The starting design is a 92-residue minibinder whose three helices sit against a largely loop-built surface of a flavodoxin-like domain-containing protein from Bacillota. Structures and outcomes here are all predictions, with no measured affinity behind them.

Target sequence: MNVGLIVYSYTGNTLSVAEKIGAALQQKGHTVTLERITAADPNPNNRAPVTLTNAPDPQPYDQLILAAPVNGFSLAMVMQAYLKSRPQLAGKPVSLFVTHAFPKAWLGGNQTIRQFKSSVEANGATVRQTGVINWMNRKREAEITALAEQFSSL

Starting design: NEEIRRILDQHMSIVLSQFEDMLENPEENFEKFEKLLEDYKEAFEEFKEDEDDEEEDEEVREIFKDYMETMLKYMEYFRELFIILLEFEDNQ

The two are predicted to dock like this:
Amino acid sequence: MNVGLIVYSYTGNTLSVAEKIGAALQQKGHTVTLERITAADPNPNNRAPVTLTNAPDPQPYDQLILAAPVNGFSLAMVMQAYLKSRPQLAGKPVSLFVTHAFPKAWLGGNQTIRQFKSSVEANGATVRQTGVINWMNRKREAEITALAEQFSSL
Amino acid sequence: NEEIRRILDQHMSIVLSQFEDMLENPEENFEKFEKLLEDYKEAFEEFKEDEDDEEEDEEVREIFKDYMETMLKYMEYFRELFIILLEFEDNQ
Repeated sequence: MNVGLIVYSYTGNTLSVAEKIGAALQQKGHTVTLERITAADPNPNNRAPVTLTNAPDPQPYDQLILAAPVNGFSLAMVMQAYLKSRPQLAGKPVSLFVTHAFPKAWLGGNQTIRQFKSSVEANGATVRQTGVINWMNRKREAEITALAEQFSSL
Repeated sequence: NEEIRRILDQHMSIVLSQFEDMLENPEENFEKFEKLLEDYKEAFEEFKEDEDDEEEDEEVREIFKDYMETMLKYMEYFRELFIILLEFEDNQ
């Protein structure tokens, strides 16, 4: 399959997970393209409207994986802005993951995944799988390995 | 543990900015904020019930506990600000 990984990453944590998922997909014979969402001022404390400097087109891909960090209690504003720009996700199967700074899914992990899923579905996509990587969990590498196996089993 | 404190300080800063944004439209956001506070209290109770979790460093756990207590104090402060702003609107 032709799989698109569309990733917003501020500190590189989300990107590193996406790279491992991409490698697992390639190992299983899929064609994988990783694309970055970027913004003019990516500082998560910036309260001004987000200006995207790169907004990847999902239309060419058979399946999508979208990923972003949790910022505070919600999905990163850059990913929210991307989804509000109405990317061509209609009719596409989409899997989602977030990276979360805490050791467990405390403090809105479930809320953020619901937010992410709702926004993707509002664009007409079908959400297949979701995941949360708890960055400060001592078993973080096992969580990442399990996610990569889960998401690469298309 | 310096890296953990830095990450938590950044998280606090982001969350407080989000609360300030919510106060700009208190009628729209008060119910959402109350739900967030309720969910946070539940999460904190679950955290306290895990106190015998041997997977976590005790120093790291204390850092997160202090953070969660501090955040709760800020959330109660913001709740009072919402109430004050809504009362001013009702008295107009």

The binder's helix 1 runs from the target's M136 and F102, past G72 and F73, to R47, which pairs with its acidic side chains. Helices 2 and 3 add hydrophobic contacts around the target's F73, F102, W106 and L107. The acidic loop between them meets the target's K104, R138 and K139.

Round 1 makes the substitution I7A in helix 1, and the design ranks about the same. Isoleucine rests against the target's M136, but the alanine variant has no reliable pose, so what the smaller side chain does is uncertain. I7 stays.

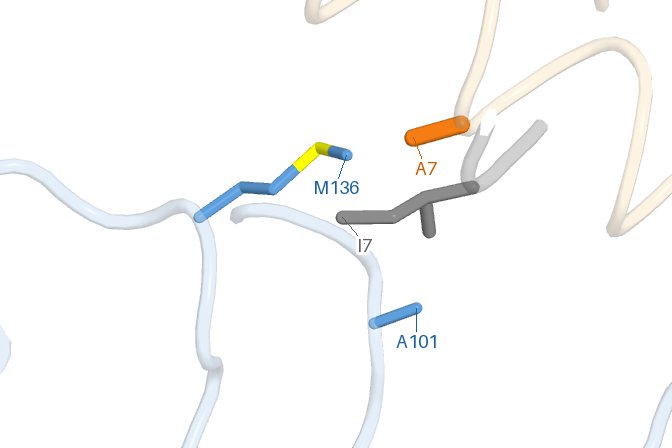
I7A near the target's A101 and M136, with the old side chain gray, the new one orange and target residues blue. The close-ups each come from a single predicted structure, whose polar contacts are dashed; the text goes by what most predictions agree on, which may be fewer bonds.

Round 2 tries Y40N in helix 2, for a large predicted gain. Tyrosine lies against the target's F73 and L107, whereas asparagine touches only F73. Helix 1 contacts also shift, with the binder's I14 gaining a backbone hydrogen bond to the target's N45. Perhaps the ring is too bulky here and removing it lets the helices settle. This becomes the running best.

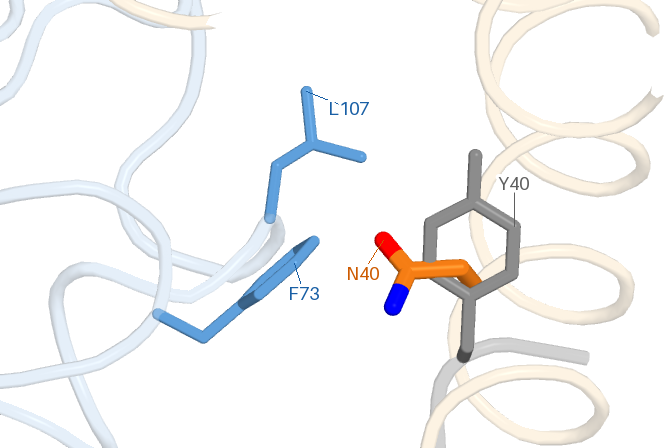
Y40N beside the target's F73 and L107.

In round 3, F64Y in helix 3 ranks worse. Phenylalanine nestles among the target's F102, P103, L107 and M136. Tyrosine keeps the first two and reaches W106, but leaves L107 and M136. Its hydroxyl may be a little awkward in these nonpolar surroundings, and F64 is retained.

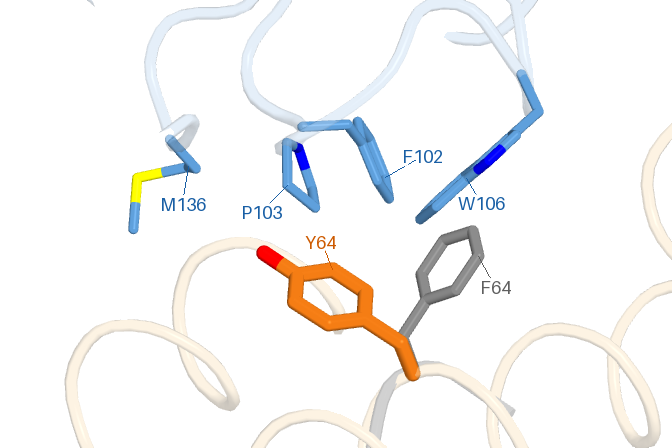
F64Y with the target's F102, P103, W106 and M136, the old binder laid onto the new pose.

With E54K in round 4, the modelled interface deteriorates sharply. Both residues hydrogen-bond to the target's R138 through their backbone, so that contact cannot explain the loss. A likelier cause is the positive charge placed near the target's K104, R138 and K139. The loop keeps E54.

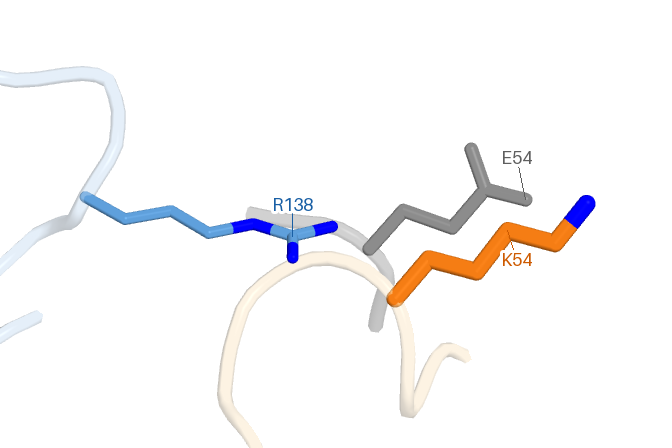
E54K next to the target's R138.

Round 5 combines Q10F, E56R and D57N, giving a far poorer predicted binder. In helix 1, phenylalanine settles against the target's P44, which glutamine only grazes. In the loop, E56 loses its contact with the target's K104, and D57 its faint one with R138. Losing negative charge plausibly hurts, though no substitution can be blamed alone. All three are dropped.

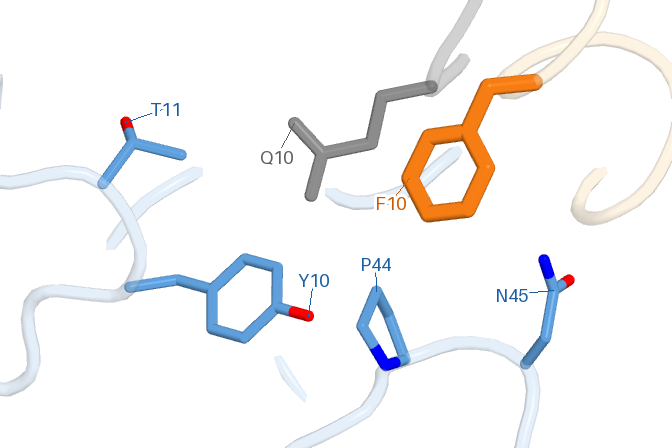
Q10F among the target's Y10, T11, P44 and N45.

Round 6 brings A43D to helix 2, and the modelled interface improves. Alanine scarcely reaches the target's W106 and L107, while aspartate lies against W106. The binder's H11 and Q18 also gain hydrogen bonds to the target backbone at L107 and F73. A longer, polar side chain may suit this spot between aromatic and polar target residues. The running best now carries Y40N and A43D.

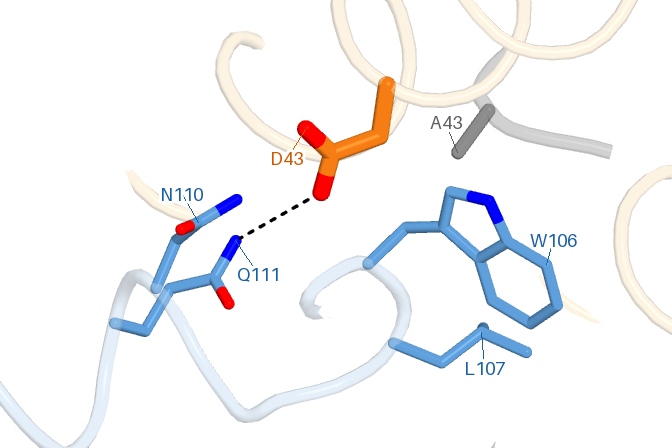
A43D with the target's W106, L107, N110 and Q111.

In round 7, I14M, F19P and L36Q together bring a large predicted loss. Methionine adds the target's G72 to isoleucine's contacts with P44 and N71, and Q36 stays on the target's F73 while hydrogen-bonding to Q111. Proline, however, gives up F19's contact with F73, and the binder's Q18 loses its hydrogen bonds to the target backbone. A proline distorting helix 1 is the natural suspect, but it is not tested alone. None is kept.

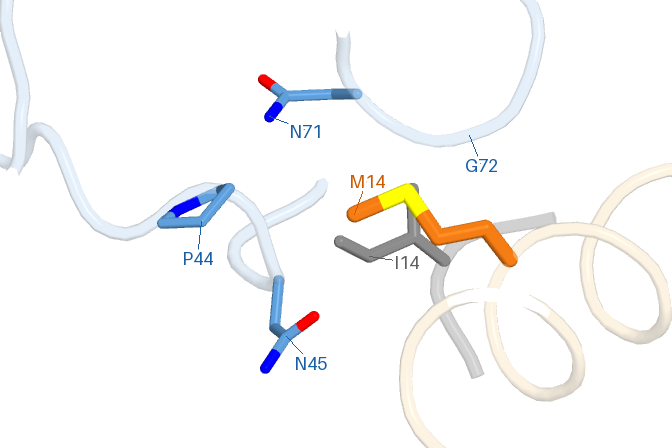
I14M beside the target's P44, N45, N71 and G72.

Round 8 puts E55F in the loop, and the ranking holds level. Glutamate makes a salt bridge to the target's K139 and a backbone hydrogen bond to R138; phenylalanine instead leans on P103 and W106. Nonpolar contact seems to make up for the lost polar ones. E55 remains.

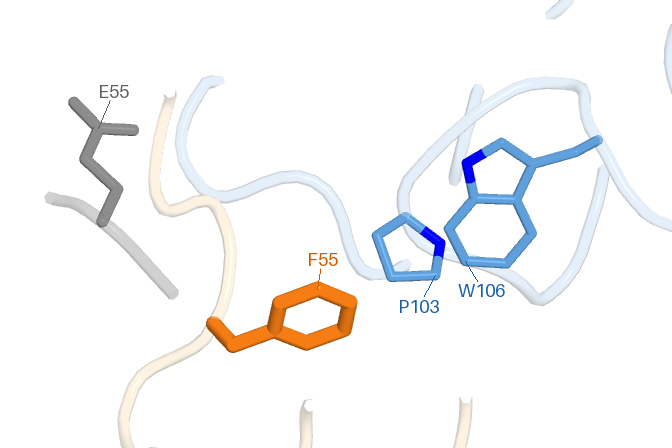
E55F with the target's P103 and W106, the old binder laid onto the new pose.

The round 9 set, I7R, L8M and F64K, is computed to be strongly unfavorable. The original residues cover the target's F102, P103, W106 and M136, and the variant cannot be placed with confidence. Two positive charges on a hydrophobic patch are probably costly, although the individual effects are unknown. The set is discarded.

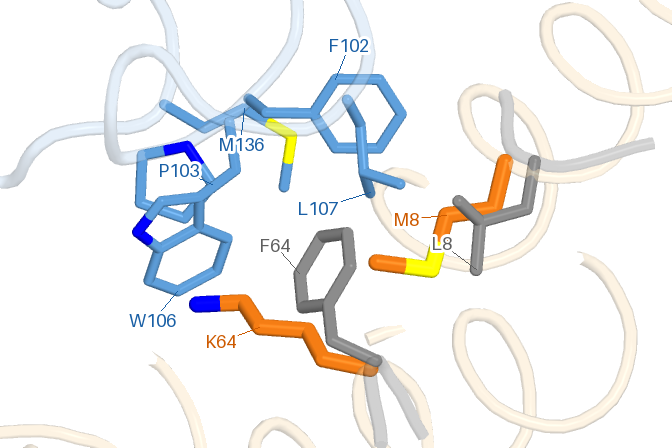
F64K and L8M near the target's F102, P103, W106, L107 and M136.

Round 10 joins E54D, E55F and F64Y, with no real change in rank. D54 only brushes the target, F55 again rests on the target's P103 and W106, and Y64 again loses M136. Tyrosine's earlier penalty therefore seems to depend on context, perhaps being offset here by the loop changes. The running best stands.

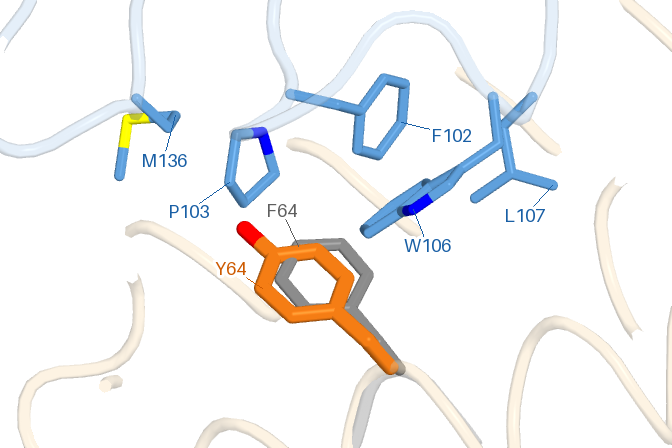
F64Y among the target's F102, P103, W106, L107 and M136.

V15F, the helix 1 substitution of round 11, ranks far worse. Valine fits against the target's G72 and F73. Phenylalanine holds only F73, and the binder's H11 loses its hydrogen bond to the G72 backbone. The ring probably prevents a close approach to this loop, and V15 stays.

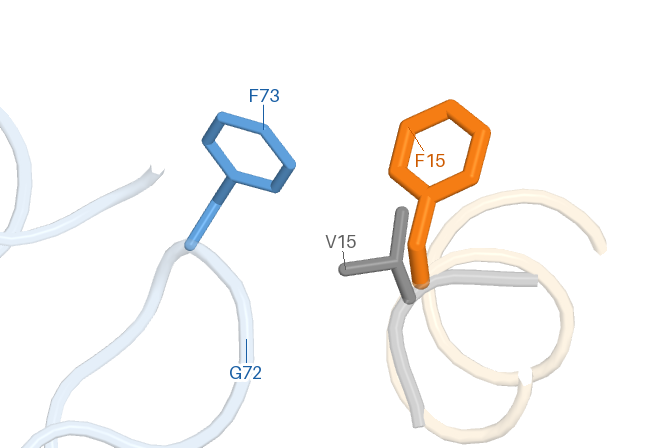
V15F against the target's G72 and F73.

Round 12 tests E54D alone, and it is computed to be neutral. Neither acid holds a lasting contact with the target. Set beside E54K, this suggests that charge matters more than length here. It is not adopted.

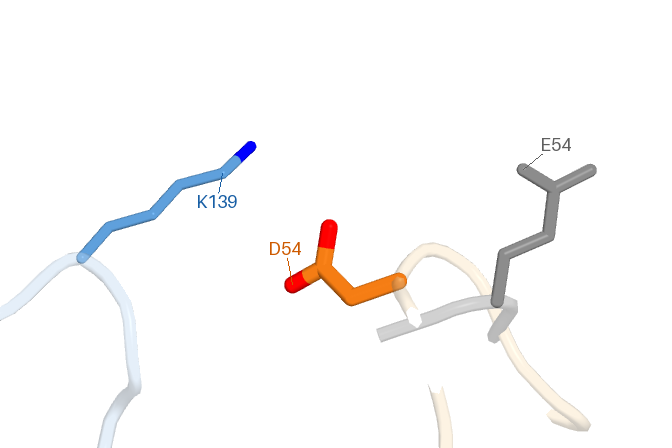
E54D near the target's K139.

In round 13, I14V, D39E and E55F leave the ranking essentially unchanged. Valine keeps the target's N71 but lets go of P44. E39, in helix 2, preserves aspartate's salt bridge to the target's R114 and adds a hydrogen bond to Q111, while F55 repeats its earlier trade. Small gains and losses may cancel, and nothing is carried forward.

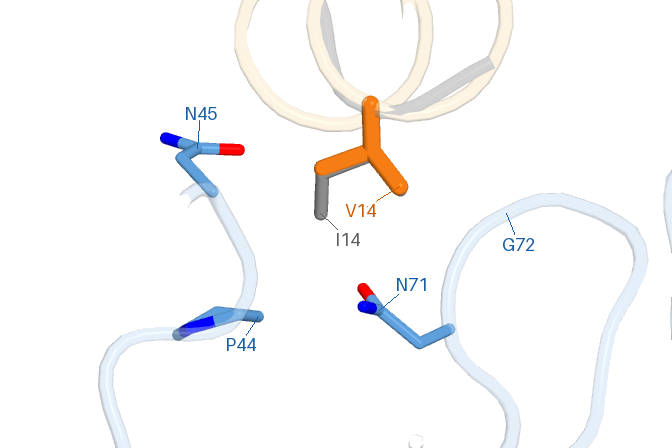
I14V with the target's P44, N45, N71 and G72.

Round 14 isolates D39E, giving neither a predicted gain nor a loss. Either acid pairs with the target's R114, whose flexible side chain can presumably accommodate both lengths. D39 is kept.

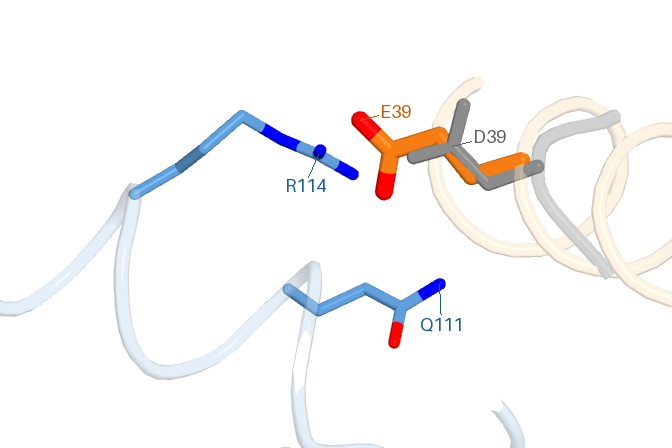
D39E beside the target's Q111 and R114.

Round 15 introduces I4F early in helix 1, making a poorer predicted binder. Both side chains touch the target's M136, but the binder's I7 now loses it, and farther along, E20 and E24 lose their salt bridges to the target's R47. The larger ring may nudge the whole helix. I4 stays.

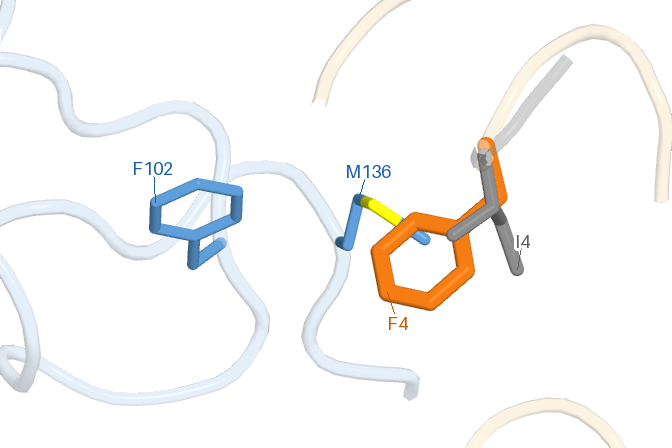
I4F near the target's F102 and M136.

With I7V, I14Q and M68F in round 16, the design ranks better. Valine keeps the target's M136 and adds F102. Glutamine leaves P44, stays on N71 and hydrogen-bonds to the G72 backbone, a bond the binder's H11 gives up. F68, in helix 3, meets the target's W106 and L107 as methionine does, but with a rigid ring. The binder's D43 also gains a hydrogen bond to the target's N110. Closer packing and the new polar contacts may both help, but credit cannot be divided among the three substitutions. All are kept.

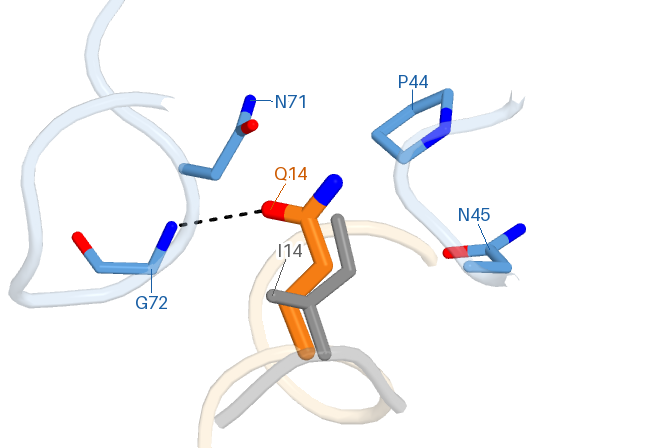
I14Q with the target's P44, N45, N71 and G72.

The overall best carries I7V, I14Q, Y40N, A43D and M68F. It ranks far better than the start, and its interface is predicted with confidence.

Final design: NEEIRRVLDQHMSQVLSQFEDMLENPEENFEKFEKLLEDNKEDFEEFKEDEDDEEEDEEVREIFKDYFETMLKYMEYFRELFIILLEFEDNQ

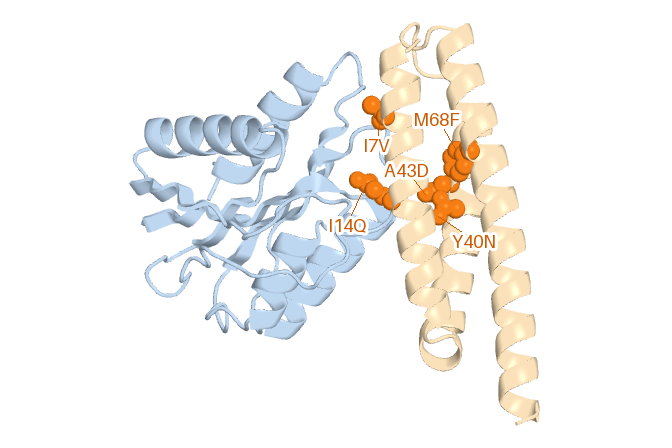
The whole final complex, with the target pale blue, the binder pale orange and side chains that differ from the start as orange spheres.

For this target, the predictions favor a hydrophobic center with closely matched side chain sizes. The binder's I4, V7, L8 and F64 cover the target's F102 and M136, while F47, Y67 and F68 extend the cover over W106 and L107. The target's F73 is surrounded by the binder's V15, F19, L36, N40 and M71. Asparagine is strongly preferred to tyrosine at binder position 40, and aspartate to alanine at 43.

Around that center, the models favor polar side chains at binder positions 11, 14 and 18 that hydrogen-bond to the target's backbone. They also place acids opposite its positive charges: the binder's D21 at R47, either acid at position 39 for R114, and an acidic loop by K104, R138 and K139, though position 55 tolerates phenylalanine. They disfavor aromatic bulk at binder positions 4, 15 and 40, lysine at 54 and, less consistently, tyrosine at 64. On evidence from combined substitutions only, it also seems best to avoid proline within helix 1 and positive charge on the hydrophobic center.